Researcher: The target is acetate--CoA ligase [ADP-forming] II subunit alpha, from Archaea.

Target sequence: MNVAVIGASADRKKYGNKAVRAWIAAGHSVYPVNPKENEIEGIRCYKSISEIPVNVDVATLYLPPSAAVLALDQIAEKKVGLVYVNPGVESPELSAKGKTLKLRLINACSILAAGQDPEKL

Starting minibinder: MSLEEEAKKELEEALKKAKNKSEGMREFGLIFNKYWKKFQEAGKSEEFADLFMEYTYKLYDEVQ

Computed backbone of the complex, before any changes:
Amino acid sequence: MNVAVIGASADRKKYGNKAVRAWIAAGHSVYPVNPKENEIEGIRCYKSISEIPVNVDVATLYLPPSAAVLALDQIAEKKVGLVYVNPGVESPELSAKGKTLKLRLINACSILAAGQDPEKL
Amino acid sequence: MSLEEEAKKELEEALKKAKNKSEGMREFGLIFNKYWKKFQEAGKSEEFADLFMEYTYKLYDEVQ
């Protein structure tokens, strides 16, 4: 699947980096998104979801709650099939907006959802 | 036995065995990795996403 990691990080200690590595290890094509980075883990990093040149099947959010709410508009426009809302990203506003946009939001750790162990990354 | 019935059976078994949310979610992740390509090739990616989301909600509602 094509997986967008939104709020990806170049810092290997952060969950936004571990998520990039986890979804690669699970056998997926990974598209990191961070407007401040050109490359993460040897992979081109995109400034936005809109710039990813392929369909996005899964998006995973590593953003502050307010930034995540704003990101949902682009996620909906990209017609993403499934969105992981990681711990610390959740908010009532995010959930309400996701329902309005008819997005499939899952409040879960996306590293676990990739079948990977965060402690080993 | 359909692709949906196979995946649902595995998700149901994993749900019943789940000791906590984290362990259950990781097991669901392994099932996701096993089935997503099969559903995509069958043109049923939306149905798979719906099924996976349904079981994730059950996990978080029913498991400590």

Modeller: Every structure and binding outcome here is computed, and none has been measured.

Researcher: The first step is A49I, in the binder's third helix, where alanine rests against the target's R104. What happens?

Modeller: Predicted affinity rises. Isoleucine keeps R104 and also reaches the target's G81 and L82, so the larger nonpolar side chain probably fills space that alanine leaves open. A49I enters the working design.

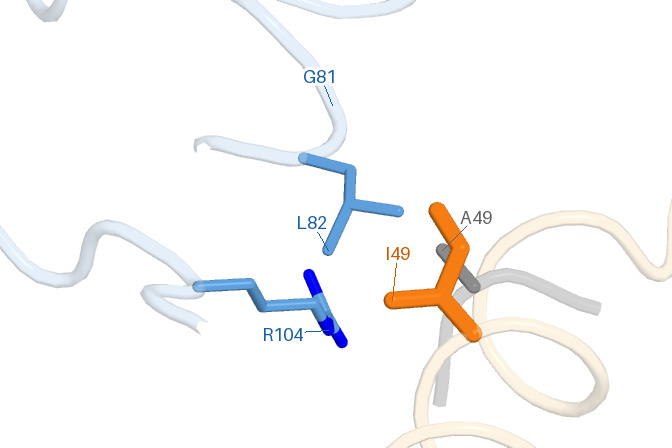
A49I beside target G81, L82 and R104, with the old side chain gray, the new one orange and target residues blue. Here and below, any dashes link polar atoms that lie close in one sampled model; only those that persist from model to model count as bonds in the text.

Researcher: What about M25P/E46Q? In the binder's second helix, M25 packs against target A108, L112 and A113, while E46 in the third forms a salt bridge with target R104.

Modeller: Predicted affinity falls sharply, and no reliable binding arrangement emerges. Proline can disrupt a helix and glutamine lacks the charge for a salt bridge, so either could be responsible. Both are discarded.

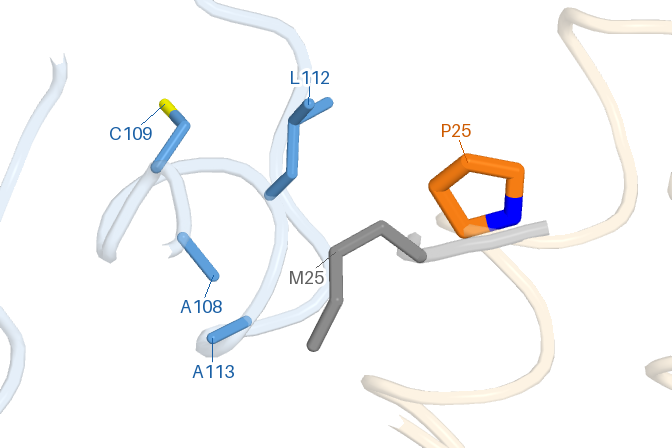
M25P overlaid on the earlier design's pose, with target A108, C109, L112 and A113.

Researcher: Next is R26A/G29N, in the second helix. R26 hydrogen bonds to the backbone of target G115 and lies against G115 and Q116. G29 just grazes target L112, A113 and G115.

Modeller: The pair brings a large fall in predicted affinity and is dropped. The binder's placement is uncertain, but alanine cannot make arginine's side-chain hydrogen bond, and asparagine may crowd a gap that suits glycine.

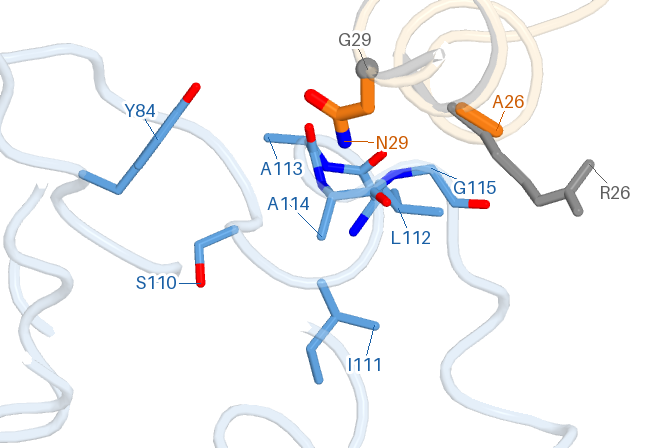
R26A/G29N overlaid on the earlier design's pose, near target L112, A113, A114 and G115.

Researcher: And R26A/Y57R? That replaces the same arginine, along with a third-helix tyrosine that has no consistent target contact in the working design.

Modeller: Predicted affinity falls steeply, so neither stays. A26 only brushes target L112, and R57 finds no steady partner. Binder F32 trades target L82 for W23, N33 loses its hydrogen bond to target H28, and I49 leaves target G81. Losing the hold on G115 may loosen the interface, though Y57R could contribute.

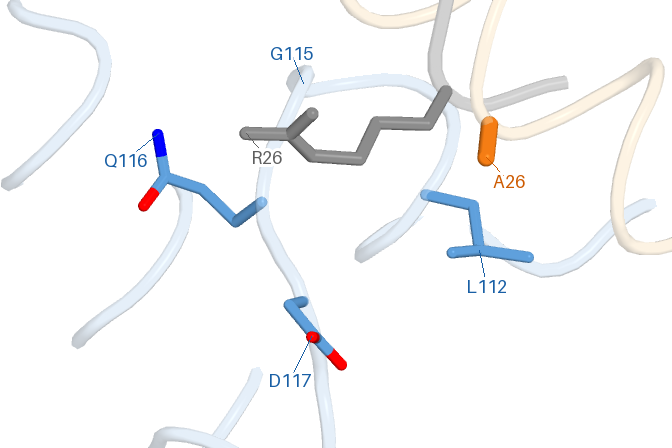
R26A with target L112, G115, Q116 and D117.

Researcher: How does M25Q fare alone, replacing the methionine against target A108, L112 and A113?

Modeller: It is set aside after a large fall in predicted affinity. Glutamine makes only glancing contact with target A108 and C109, and the binder shifts, losing R26's hydrogen bond to G115 and I49's contact with G81. A polar amide probably suits this nonpolar patch poorly, despite being similar in length to methionine.

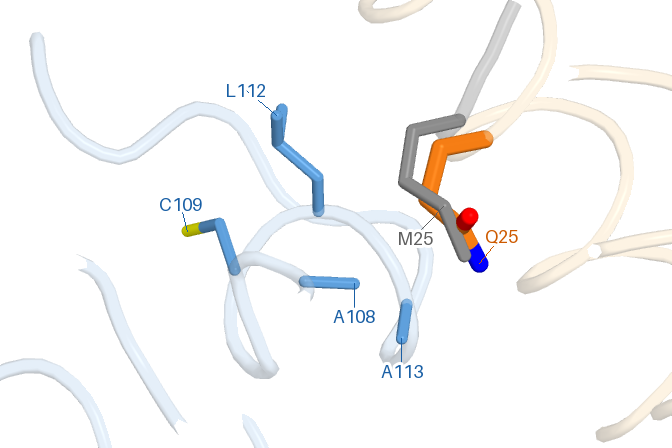
M25Q with target A108, C109, L112 and A113.

Researcher: R26Y puts an aromatic ring where arginine meets target G115 and Q116. What follows?

Modeller: Predicted affinity falls a long way, leaving no dependable pose, and R26 stays. This step isolates the position. A stiff ring probably cannot reproduce the way arginine reaches the target backbone and donates a hydrogen bond.

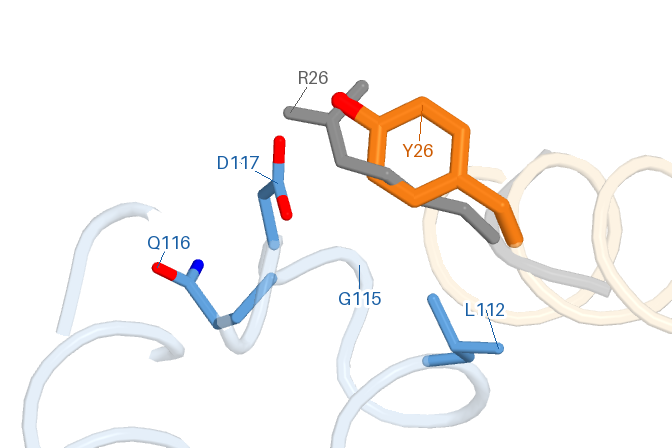
R26Y with target L112, G115, Q116 and D117.

Researcher: Then R26K/E46Q, changing the binder's arginine at target G115 and its glutamate at target R104?

Modeller: Again the fall in predicted affinity is large, with no trustworthy placement. Lysine keeps the charge but lacks arginine's reach and flat hydrogen-bonding group, while glutamine gives up the salt bridge. Their effects can't be separated, and neither is kept.

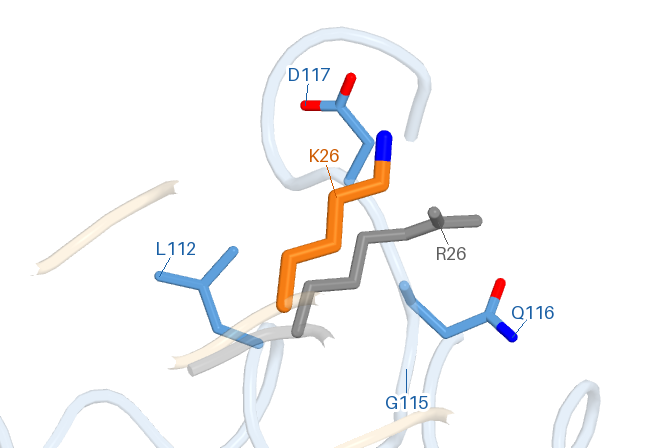
R26K with target L112, G115, Q116 and D117.

Researcher: What does E46K do by itself to the binder position paired with target R104?

Modeller: Predicted affinity falls heavily, and the complex has no well-defined arrangement. Lysine probably turns attraction to R104 into repulsion. The working design keeps E46.

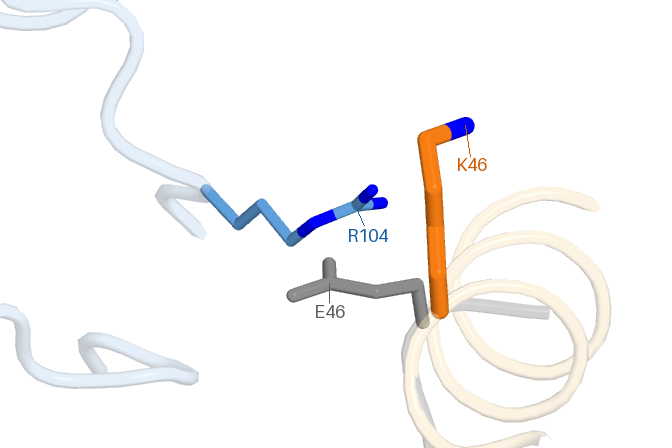
E46K with target R104.

Researcher: Now R26L/F52H. R26 holds the target's G115 backbone, and F52, in the third helix, packs against target Y84 and I106.

Modeller: This gives a steep fall in predicted affinity and is not carried forward. L26 lies against target L112, G115 and Q116 without the hydrogen bond. H52 touches and hydrogen bonds to Y84 but loses I106. Binder W36 and F48 gain contacts with target G27 and M1, respectively, yet F32 leaves M1 and L82, and N33 loses its bond to H28. The gains apparently cannot offset the lost packing and hydrogen bonds.

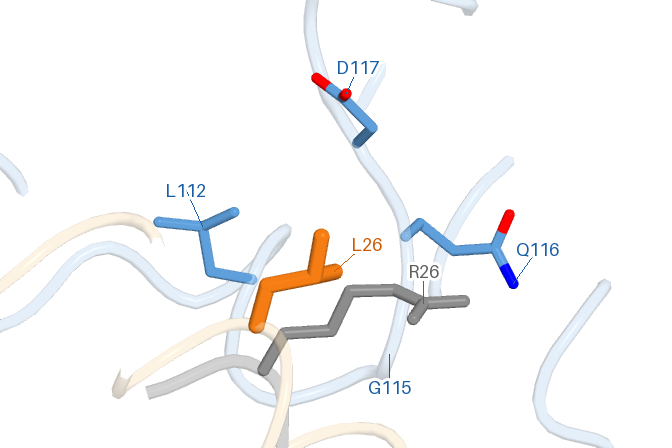
R26L with target L112, G115, Q116 and D117.

Researcher: What about G29Y/D50Y? G29 sits lightly against target L112, A113 and G115, and third-helix D50 forms a salt bridge with target R104.

Modeller: Predicted affinity falls drastically, and the binder cannot be placed with confidence. A tyrosine may be too bulky where the second helix approaches the target, and the other removes a charge partner for R104. Both are left behind.

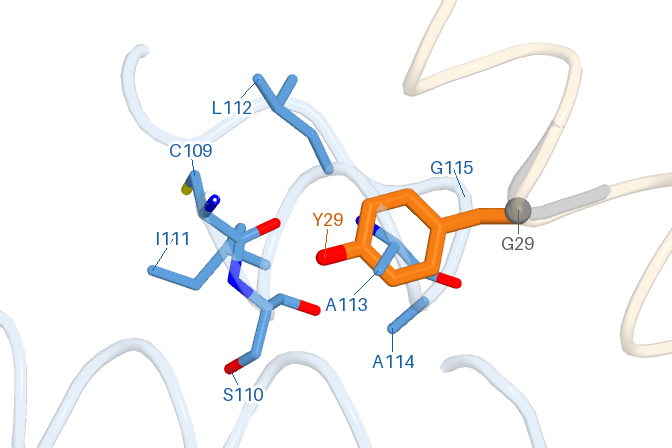
G29Y overlaid on the earlier design's pose, with the target stretch from C109 to G115.

Researcher: F32R/W36I changes the second helix's aromatic residues. Both touch target M1, and F32 also touches target L82. How does that go?

Modeller: There is a large fall in predicted affinity, without a reliable pose, so the working design stands. Arginine brings charge against nonpolar side chains, and isoleucine offers less surface than tryptophan. Either might undermine the packing around M1.

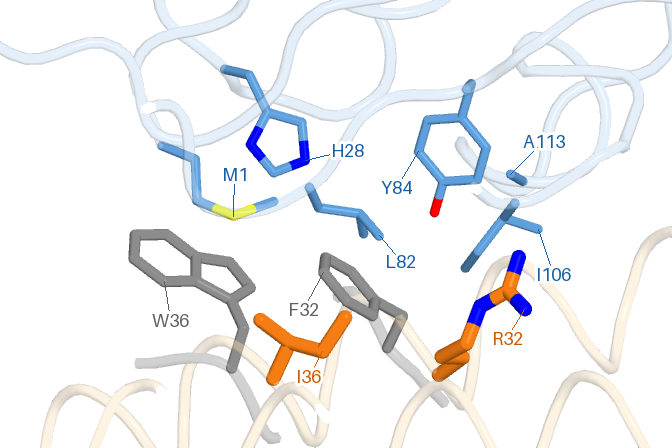
F32R/W36I overlaid on the earlier design's pose, near target M1, H28, L82 and Y84.

Researcher: And W36F/M53I? W36 rests on target M1, and M53, in the third helix, on target R104 and I106.

Modeller: Predicted affinity rises sharply. F36 keeps M1 and adds target D57, while I53 keeps I106 and exchanges R104 for L82. Binder S22 now touches target L112, and N33 packs against M1 and H28, though it loses a hydrogen bond to the A114 backbone. The more compact nonpolar side chains may let the helices settle closer. Neither can be credited alone, and both join the working design.

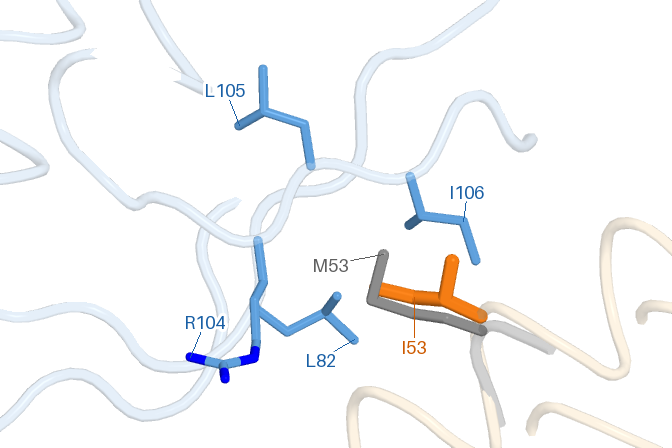
M53I with target L82, R104, L105 and I106.

Researcher: Next comes D50Y/I53E, replacing the binder's aspartate paired with target R104 and its isoleucine against target L82 and I106.

Modeller: Predicted affinity falls steeply, and no convincing pose remains. The salt bridge from position 50 is no longer possible, and glutamate would put a charge in a nonpolar patch, which is probably costly. The pair is rejected.

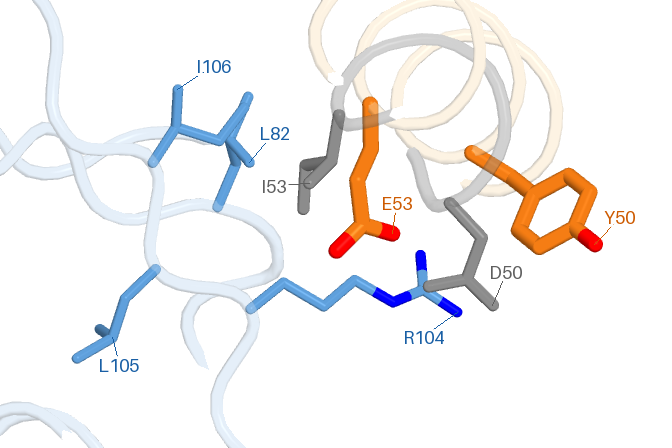
D50Y/I53E with target L82, R104, L105 and I106.

Researcher: What of D50Y/F52I? D50 pairs with target R104, and F52 now covers target L82, Y84 and I106.

Modeller: A large fall in predicted affinity rules it out. Y50 touches and hydrogen bonds to R104, but I52 retains only L82. The binder shifts: N33 and F36 gain contacts, while S22, M25 and F32 lose target L112, A108 and M1, respectively. A neutral hydrogen bond may be a poor replacement for the salt bridge, and isoleucine seems too small to stand in for the ring.

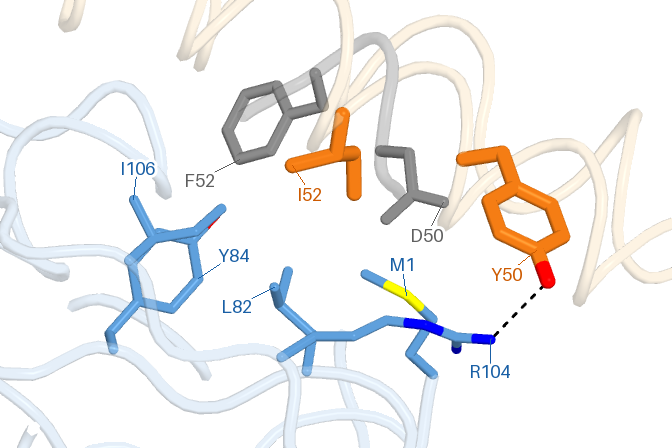
D50Y/F52I with target M1, L82, Y84, R104 and I106.

Researcher: F52Y/T56V changes that same phenylalanine and a nearby binder threonine that touches target I106. What is the result?

Modeller: Predicted affinity rises, and both substitutions are adopted. Y52 preserves the packing on L82, Y84 and I106 and adds a hydrogen bond to Y84. V56 stays against I106, with a methyl in place of threonine's hydroxyl. Either could help. Histidine at 52 also bonded to Y84, so keeping the broad packing may matter too.

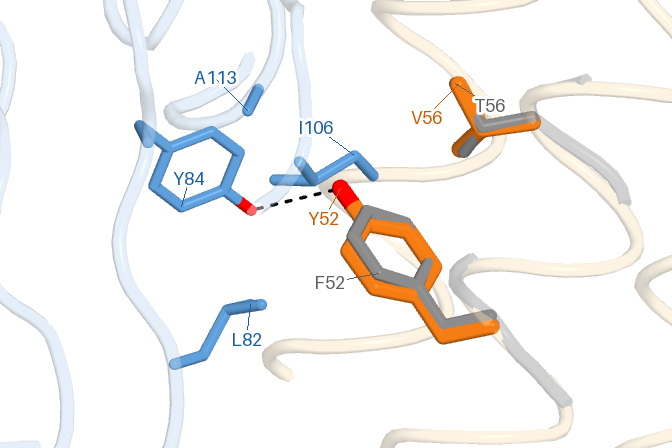
F52Y/T56V with target L82, Y84, I106 and A113.

Researcher: How about S22R, at the second-helix serine that touches target L112?

Modeller: Predicted affinity is essentially unchanged, so S22 stays. Arginine keeps L112 and adds a salt bridge to target D117. Water may compete for that pair, or restraining the long side chain may cancel the benefit.

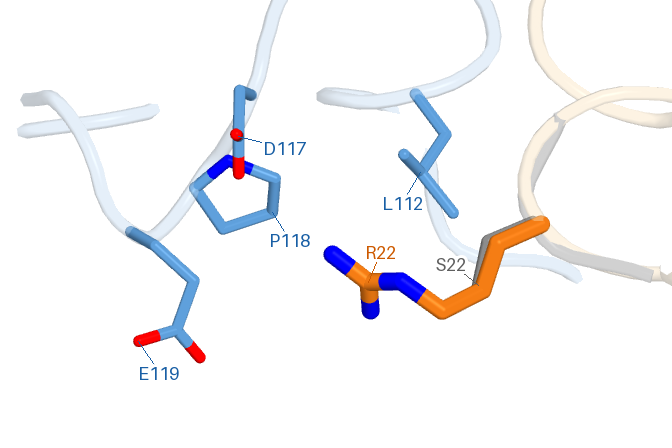
S22R with target L112, D117, P118 and E119.

Researcher: And N33Q/I49K? Binder N33 packs against target M1, W23 and H28 and hydrogen bonds to the A113 backbone. I49 touches target G81, L82 and R104.

Modeller: Predicted affinity falls, and neither is retained. Q33 hydrogen bonds to H28 and the backbones of A113 and A114, but leaves M1 and W23. K49 loses L82 and places a positive charge near R104. Binder Q40 and Y57 also lose hydrogen bonds to target D57 and the N107 backbone. Repulsion and lost packing plausibly outweigh the new bonds.

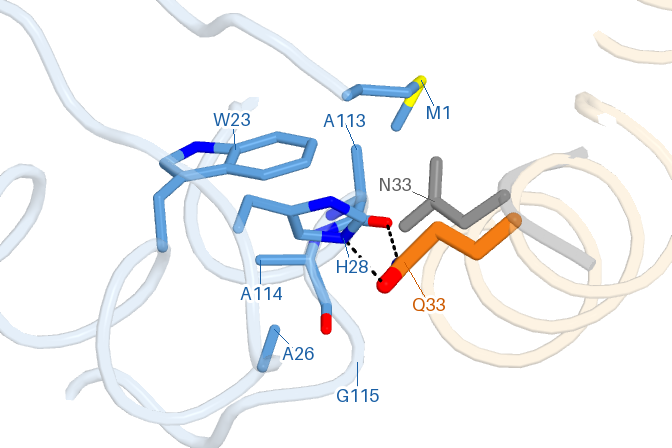
N33Q with target M1, W23, H28, A113 and A114.

Researcher: Which design comes out best overall?

Modeller: The one carrying W36F/A49I/F52Y/M53I/T56V. Its interface is confidently modelled, and its predicted affinity is far above that of the start.

Final sequence: MSLEEEAKKELEEALKKAKNKSEGMREFGLIFNKYFKKFQEAGKSEEFIDLYIEYVYKLYDEVQ

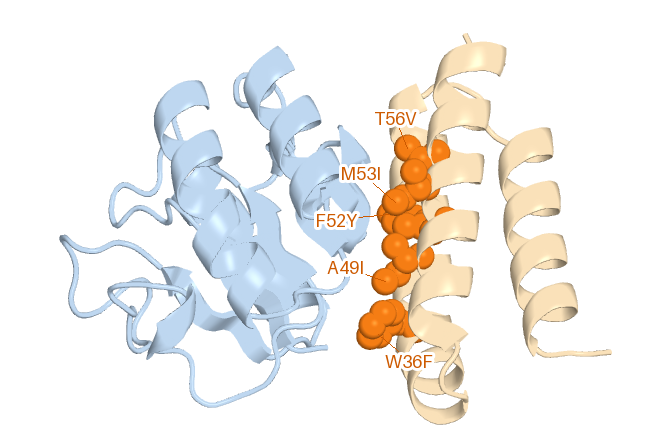
The final complex, with the target pale blue, the binder pale orange and side chains that differ from the start as orange spheres.

Researcher: What does this target want from a binder?

Modeller: The predictions favor nonpolar packing bordered by well-placed polar contacts. Against the target's strand residues L82, Y84 and I106, they favor isoleucines at binder positions 49 and 53, valine at 56 and a tyrosine at 52 that both packs and hydrogen bonds. Target R104 is best met by the binder's acidic E46 and D50.

In the binder's second helix, they favor methionine at 25 against target A108, L112 and A113, arginine at 26 for the G115 backbone, and phenylalanines at 32 and 36 around target M1. Glycine at 29 and asparagine at 33 are worth keeping, though, like many of these preferences, they rest on paired substitutions.

The predictions argue against positive charge beside R104, polar or charged replacements that sacrifice nonpolar packing, and bulk at binder position 29. An extra hydrogen bond or salt bridge does not by itself ensure higher predicted affinity.